Nanobody replacements against a Levilactobacillus helix-turn-helix regulator

A glutamate on one helix of the target, a helix-turn-helix transcriptional regulator from Levilactobacillus, stood out at this site, with much of the starting nanobody's CDR2 gathered around it. Nothing here was measured: every structure and every effect on binding was predicted.

Target sequence: MVRKGFPLNRDYVSKPGEILAESLAALGISPGELAHRTATSPDYVAAVLRGDAQITVAFAENLAGIIEMKPAFWLRLDKNYQYFRQHGREMPPHLKK

Starting nanobody sequence: EVQLVESGGGQVETGGSLRLSCQASGSYSSIVPMAWFRQRPGKEREFVATIFIRSGRATYGSSVKGRFTISRDNAKSTVYLQMNSLKPEDTAVYYCYANDQDGTSWGQGTQVTVSS

Computed backbone of the complex, before any changes:
Amino acid sequence: MVRKGFPLNRDYVSKPGEILAESLAALGISPGELAHRTATSPDYVAAVLRGDAQITVAFAENLAGIIEMKPAFWLRLDKNYQYFRQHGREMPPHLKK
Amino acid sequence: EVQLVESGGGQVETGGSLRLSCQASGSYSSIVPMAWFRQRPGKEREFVATIFIRSGRATYGSSVKGRFTISRDNAKSTVYLQMNSLKPEDTAVYYCYANDQDGTSWGQGTQVTVSS
């Protein structure tokens, strides 16, 4: 049996919104520009940055053309984060795929 | 997948200093942050510091802020943790961590022991 998950808080888990915000700042891309280039709304982008919205497959695919990360990276990061928000604990290893 | 190897642990007196190193090998992206965690005896792993490799922006846990400094040397694919003003409560196994596009990676850990 593997060990239980680590205690989490939002500052220590790799939050998709924080990584996205750092990437945008490094590239000089505003949230509004990101919404335009990913064919999403500014409200959706803001929600992703806050950690309040799930990252869709389409958004992750469009991000790959901008930030040079595979869509699977964003989707896995978001799946782990949303699991933590819902359950108050890290996703068990057998559910991480 | 990225592989992480920590080094630089050891024994030091209270008030002393150590520098930990974490060398990354394999594939990784410079936009992915790297981090240090530690596990004190009988405790759960806790966050120590993180650094965004491209920007160099760093964040620290409250118990180490002002005493520890995380930095990187991108030419060597290495992240460092400079630990100053060490206290007995800093005694722990220190782990390097990355969550890259190929998955989550932890190093094996390096022991730091701070004697009174």

Numbering runs sequentially along each chain, without an antibody scheme. The glutamate was target E22, which shared a helix with E18, I19 and A26, all facing CDR2. Binder CDR1 touched target I19, M69 and F73, while CDR3 reached M69, K70 and R76. Framework residues F37 and F47 lay against target Y12. Each candidate put two binder replacements into the running best, initially the starting nanobody.

1. The F52→K/D100→K variant was predicted to perform far worse than the running best. Binder F52 in CDR2 had rested against target E18, I19 and E22, and D100 in CDR3 had made a backbone hydrogen bond to R76. The candidate had no reliable pose. Losing the ring or bringing a positive charge near target R76 could each have hurt.

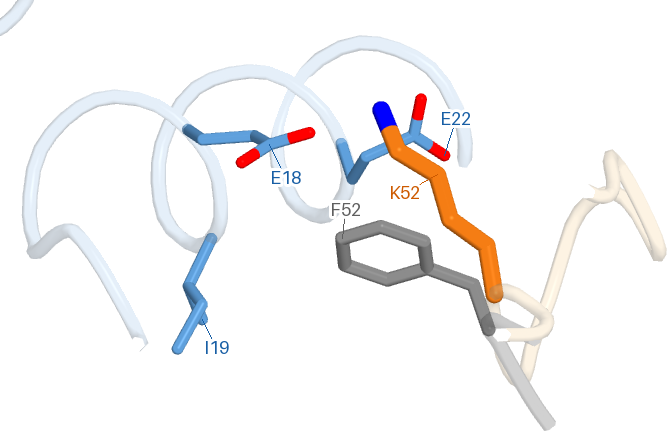
F52→K laid onto the earlier pose near target E18, I19 and E22, with the old side chain gray, the new one orange and target residues blue. Throughout, dashed lines are the polar contacts of just the one model drawn; some don't hold up in repeat predictions, and the text doesn't count them.

2. In CDR3, Q101→L/G103→W decreased predicted affinity. Binder Q101 had lain along target M69 and K70 and hydrogen-bonded to the K70 backbone, while G103 only grazed R76. No dependable pose emerged. Leucine has no polar side chain to offer, and tryptophan may have constrained the loop.

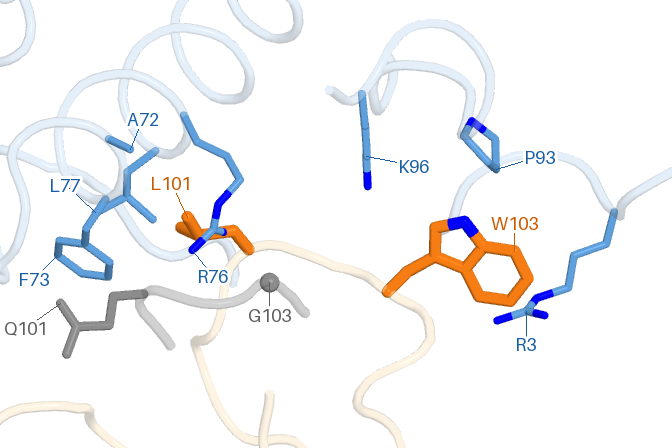
Q101→L/G103→W laid onto the earlier pose near target F73, R76 and L77.

3. Swapped into the running best, F52→Y/D102→N left modelled binding about the same, and was not kept. Binder Y52 stayed against target I19 and E22 and hydrogen-bonded to E18. In CDR3, N102 traded the salt bridge with target K70 for a hydrogen bond, and binder V32 gained contact with M69. Both conservative replacements retained their partners, which probably explained the tie.

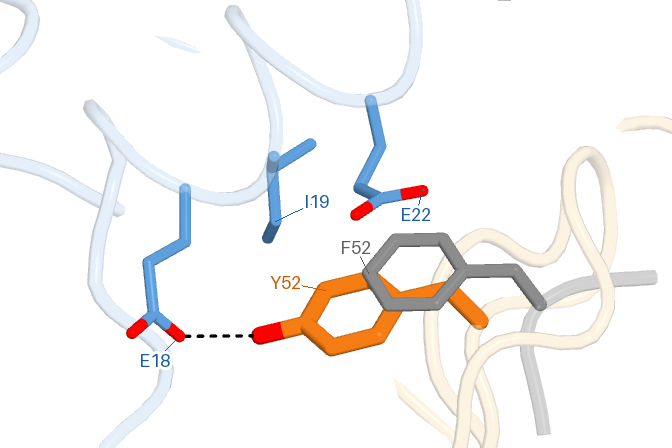
F52→Y beside target E18, I19 and E22.

4. Checked computationally, I31→T/S55→D looked like a large downgrade. Binder I31 in CDR1 had touched target M69, and S55 in CDR2 had hydrogen-bonded to E22. The candidate could not be placed with confidence. Aspartate would be expected to repel that glutamate, though the smaller, more polar threonine may also have cost hydrophobic contact.

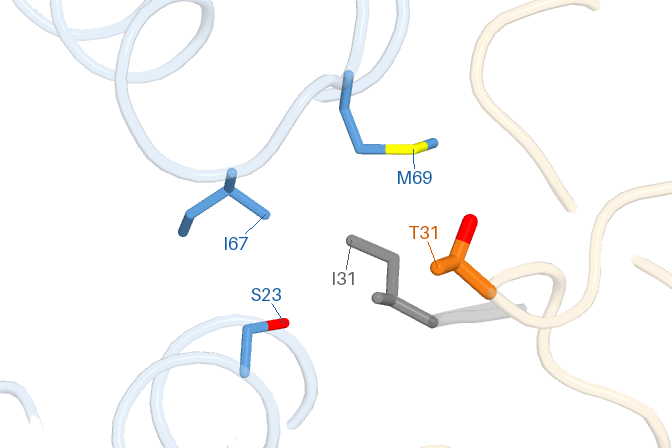
I31→T laid onto the earlier pose near target S23, I67 and M69.

5. With P33→Q/T59→K, the binder was predicted to bind more avidly, and this candidate became the running best. In CDR1, Q33 exchanged proline's contact with target I19 for a hydrogen bond to S14. In CDR2, where T59 had no steady partner, K59 formed a salt bridge with target E18. Binder V32 also reached M69. The longer polar side chains apparently found unused partners, but their contributions could not be separated.

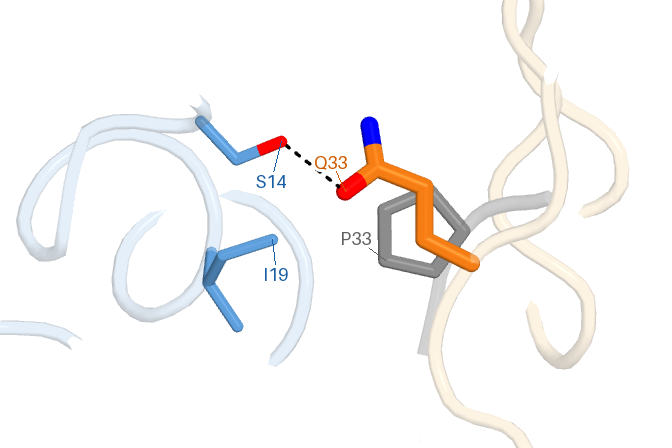
P33→Q beside target S14 and I19.

6. The computed call for F52→H/G103→W was that binding went down. Binder H52 met target I19 and E22 as phenylalanine had, and W103, like glycine, only brushed R76. The contacts did not explain the loss. A more polar ring at 52 and a less flexible CDR3 were both possible causes.

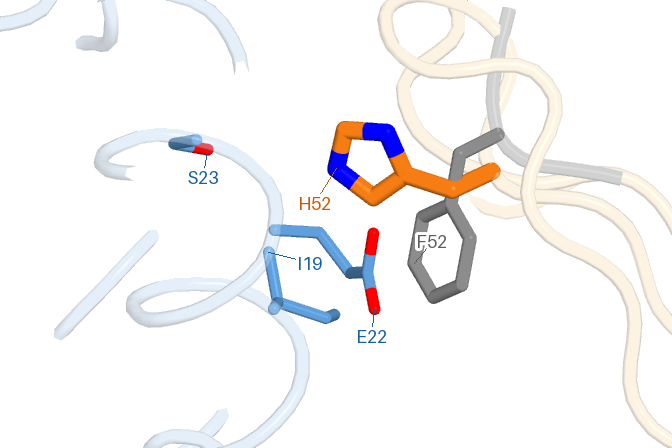
F52→H beside target I19, E22 and S23.

7. The S55→W/T104→L variant was predicted to perform on par with the running best, and was set aside. Binder W55 gave up the hydrogen bond to target E22 and leaned on S23 and A26. In CDR3, L104 touched target D11, where threonine had only skimmed R76. Binder K59 gained a salt bridge with E22. The new contacts may have offset the lost bond.

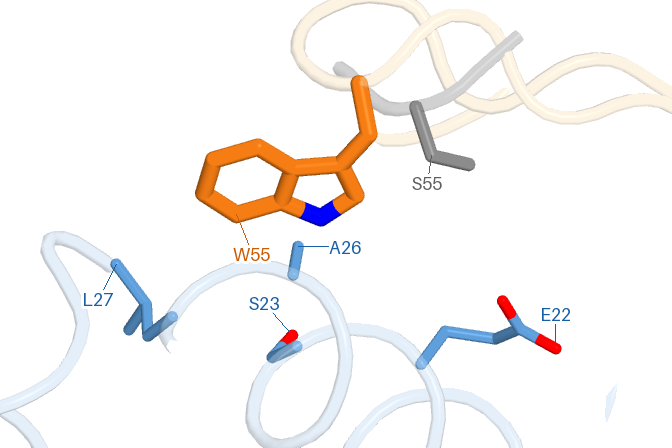
S55→W beside target E22, S23, A26 and L27.

8. The R57→M/Q101→Y pair sharply decreased predicted affinity. In CDR2, M57 still touched target E22 but lacked arginine's salt bridge. Binder Y101 kept contact with target M69, added F73, and hydrogen-bonded to the backbone of E68 instead of K70. The extra aromatic contact apparently could not make up for the lost charge pair, the rearranged CDR3 bonding, or both.

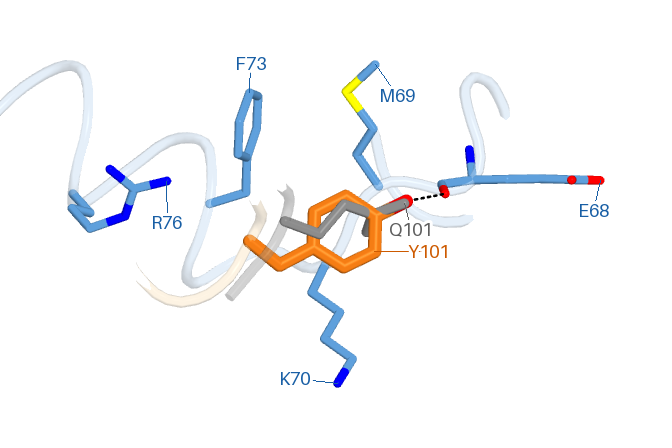
Q101→Y among target E68, M69, K70, F73 and R76.

9. Introduced into the running best, F52→Y/T104→I did not appreciably alter modelled binding, and was dropped. Binder Y52 remained against target E22 but lost I19, and this time made no hydrogen bond to E18. Binder I104 was as peripheral to R76 as threonine, and Y97 gained contact with target Y12. Tyrosine again seemed a tolerable substitute at 52.

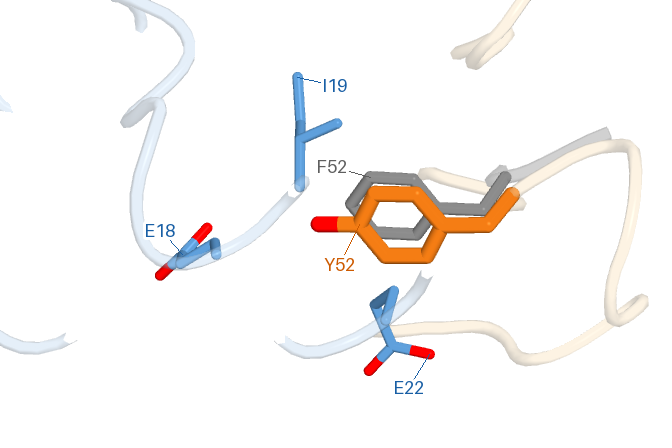
F52→Y beside target E18, I19 and E22.

10. In silico, F52→L/G103→I looked like a downgrade. Binder L52 held on to target E22 but no longer reached I19, and I103 gained nothing at R76. Since tyrosine had lost I19 without a clear penalty, that contact alone was an unlikely explanation. The missing ring, or a branched residue in place of glycine, may have mattered more.

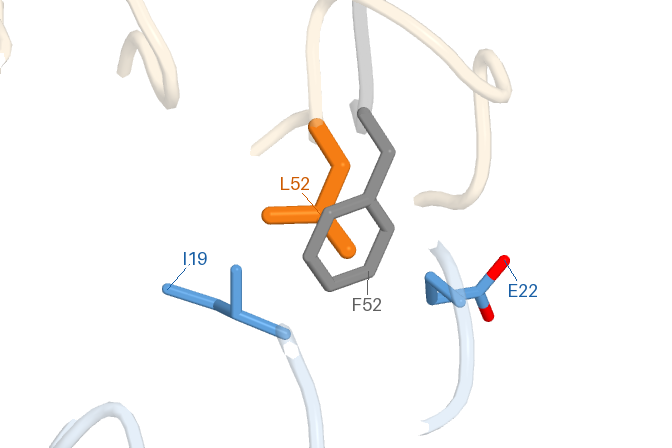
F52→L beside target I19 and E22.

11. With Q33→Y/G103→N, the binder was expected to bind less avidly. Binder Y33 rested on target I19 and lost glutamine's hydrogen bond to S14, while N103 remained marginal to R76. The lost bond was a plausible cause. However, every candidate that replaced G103 had fallen behind, so CDR3 may also have needed glycine's backbone freedom.

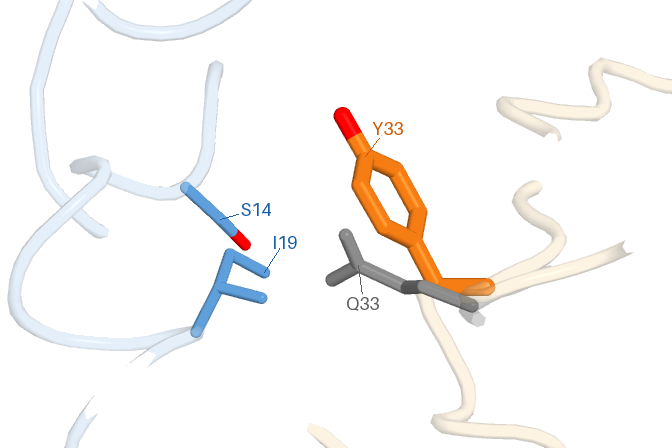
Q33→Y beside target S14 and I19.

12. For S55→R/R57→P, the prediction was that binding went down. Binder R55 touched target A26 without replacing serine's hydrogen bond to E22. Binder P57 lost the salt bridge and nearly all contact with E22. The glutamate thus had no polar partner at either position, and proline may also have distorted CDR2.

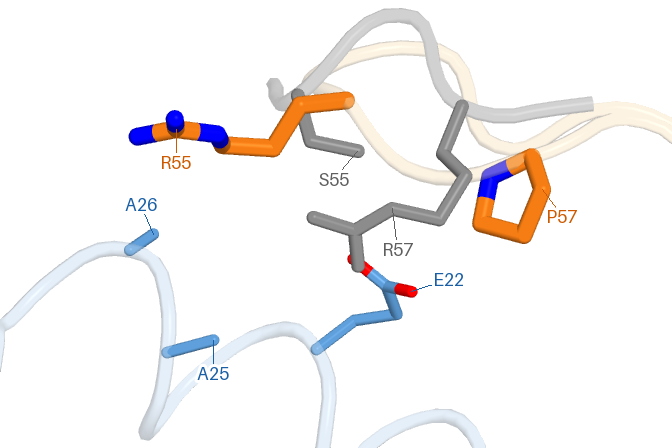
S55→R/R57→P beside target E22, A25 and A26.

13. The N99→D/D102→W variant was predicted to perform worse than the running best. In CDR3, D99 turned a hydrogen bond to target R76 into a salt bridge, while W102 lay against K70 without aspartate's salt bridge. The pose shifted. The new charge pair did not rescue the candidate, perhaps because it placed a carboxylate near the target's hydrophobic F73 and L77, or because the K70 pairing was worth more.

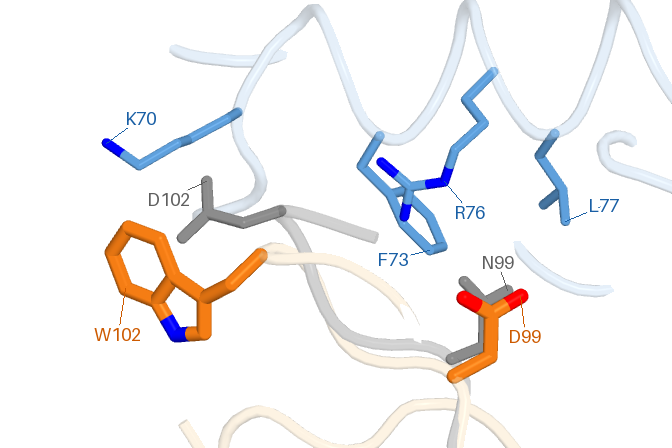
N99→D/D102→W beside target K70, F73, R76 and L77.

14. Together, S55→R/N99→L increased predicted affinity, and both were carried forward. With R57 in place, binder R55 formed a salt bridge with target E22 and extended over A25 and A26. Binder L99 abandoned the hydrogen bond to R76 and nestled among target I19, F73 and L77. Binder Y97 gained a hydrogen bond to S14, and the backbone bond to R76 passed from binder D100 to Q101. Leucine plausibly suited this hydrophobic patch better than asparagine or aspartate, although arginine may have shared the credit.

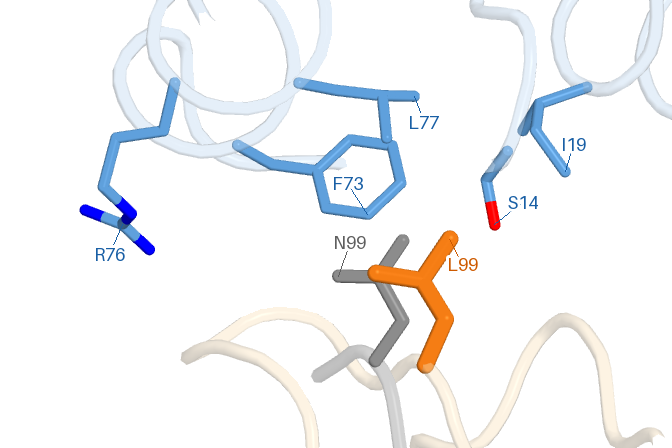
N99→L among target S14, I19, F73, R76 and L77.

15. Swapped into the new running best, F52→W/R55→G severely impaired modelled binding. Binder W52 touched target E18 and E22 but not I19, and G55 lost all of arginine's contacts with E22, A25 and A26. The pose moved. The larger ring may have fitted poorly just as its neighbor stopped holding the helix.

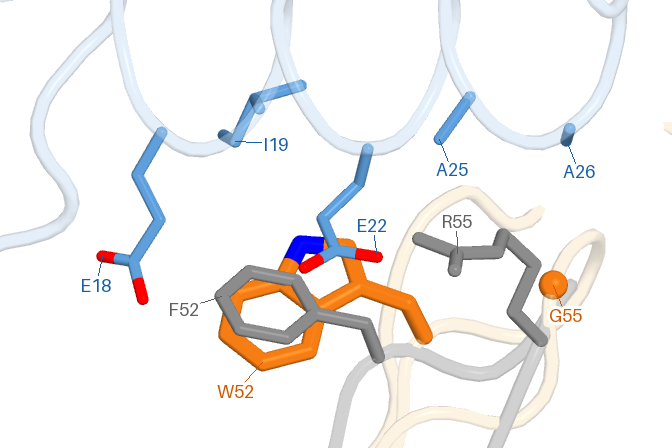
F52→W/R55→G beside target E18, I19, E22, A25 and A26.

16. On computation, R55→Y/R57→N looked like a large downgrade. Binder Y55 lay against target S23, A26 and L27, and N57 kept only a hydrogen bond to E22, so both salt bridges vanished. In the shifted pose, binder Y97 gained target Y12 and Q101 gained F73, but F47 left Y12, R54 left A26, and Q101 lost a bond to the E68 backbone. Neutral contacts seemed a poor substitute for positive charge at E22.

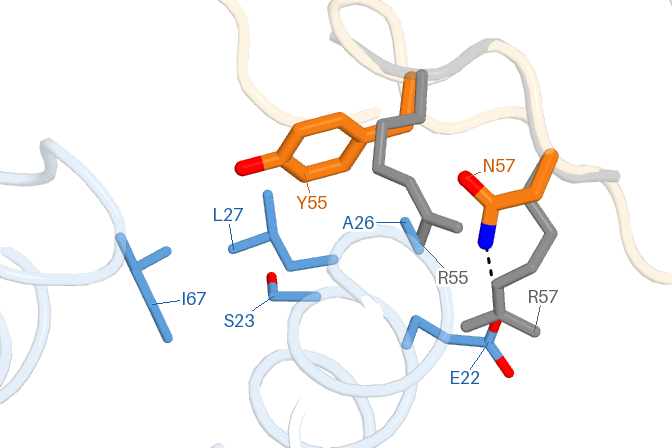
R55→Y/R57→N near target E22, S23, A26 and L27, with the old binder laid onto the new pose.

17. With R55→S/K59→T, both returns to starting residues, the binder was predicted to bind less avidly. Binder S55 made just a hydrogen bond to target E22, and T59 had no steady contact. The pose shifted. Removing K59 relieved a close approach to the like-charged target K15, but the lost salt bridges to E18 and E22 probably outweighed that relief.

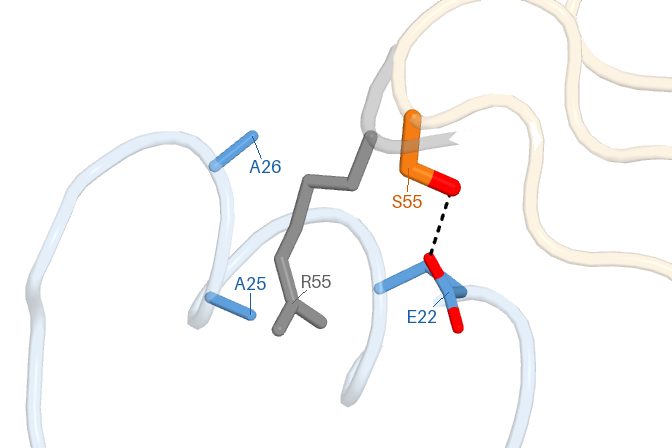
R55→S beside target E22, A25 and A26.

18. The computed call for R54→I/D100→Y was that binding went up, and the candidate became the running best. In CDR2, I54 kept contact with target A26 and added E22, while Y100, like aspartate, scarcely reached F73. Binder Q101 gained contact with target K70 but lost its bond to the E68 backbone, and Y97 lost its bond to S14. A compact hydrophobic side chain may have fitted the helix better than an arginine with no salt bridge, though an indirect effect of Y100 remained possible.

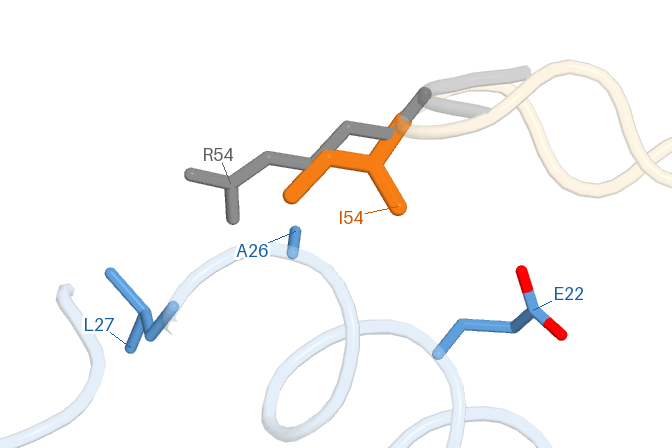
R54→I beside target E22, A26 and L27.

19. The Q33→L/D102→S variant was predicted to perform worse than the running best. Binder Q33 had hydrogen-bonded to target Y12 and S14 and touched I19, whereas L33 met only V13. Binder S102 lost the K70 salt bridge and just grazed R76. As the pose shifted, binder F52 reached target S14, Y97 reached V13 and Q101 regained the E68 backbone, but F37 and F47 lost contacts with the R10 to Y12 stretch. The missing polar bonds had probably helped keep the binder aligned.

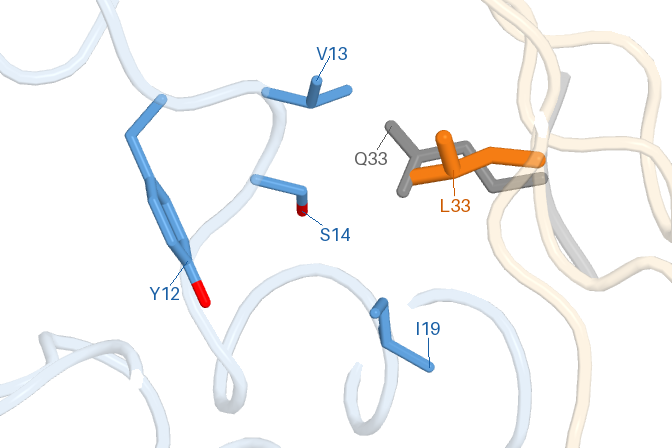
Q33→L beside target Y12, V13, S14 and I19.

Candidate 18 was the best overall, carrying P33→Q/R54→I/S55→R/T59→K/N99→L/D100→Y. It was predicted to bind far better than the start, with a confidently modelled interface.

Final nanobody sequence: EVQLVESGGGQVETGGSLRLSCQASGSYSSIVQMAWFRQRPGKEREFVATIFIIRGRAKYGSSVKGRFTISRDNAKSTVYLQMNSLKPEDTAVYYCYALYQDGTSWGQGTQVTVSS

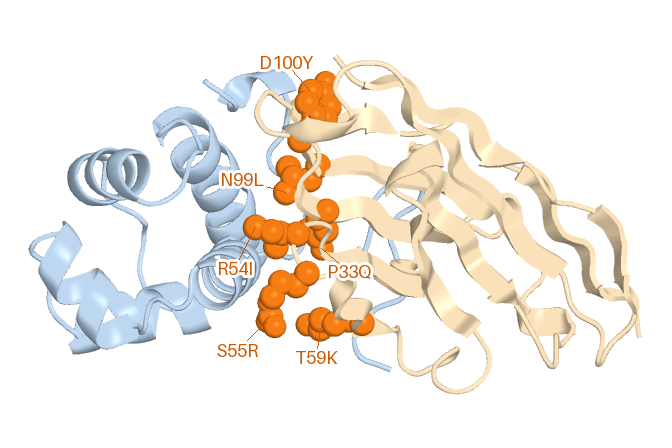
The whole final complex, with the target pale blue, the binder pale orange and side chains that differ from the start as orange spheres.

Because replacements came in pairs, preferences at single positions remained inferences. The predictions favored positive charge facing the target's acidic helix, with binder R55 and R57 at E22 and K59 at E18. Alongside them, they favored phenylalanine or tyrosine at 52 and isoleucine at 54. The hydrophobic surface of target I19, M69, F73 and L77 suited binder V32 and L99. Polar partners appeared to hold the edges: binder Q33 at target Y12 and S14, Q101 at the K70 backbone and R76, and D102 at K70, where asparagine seemed tolerable. Binder framework residues F37, E44, F47 and W106, together with Y97, covered the target loop from N9 to Y12.

The predictions disfavored candidates that removed R57, put an acid at 55 or 99, made 33 hydrophobic, replaced Q101 or G103, or moved 52 beyond phenylalanine and tyrosine. Bulky additions brought no predicted gain when they came at the expense of the salt bridges to target E22 or K70.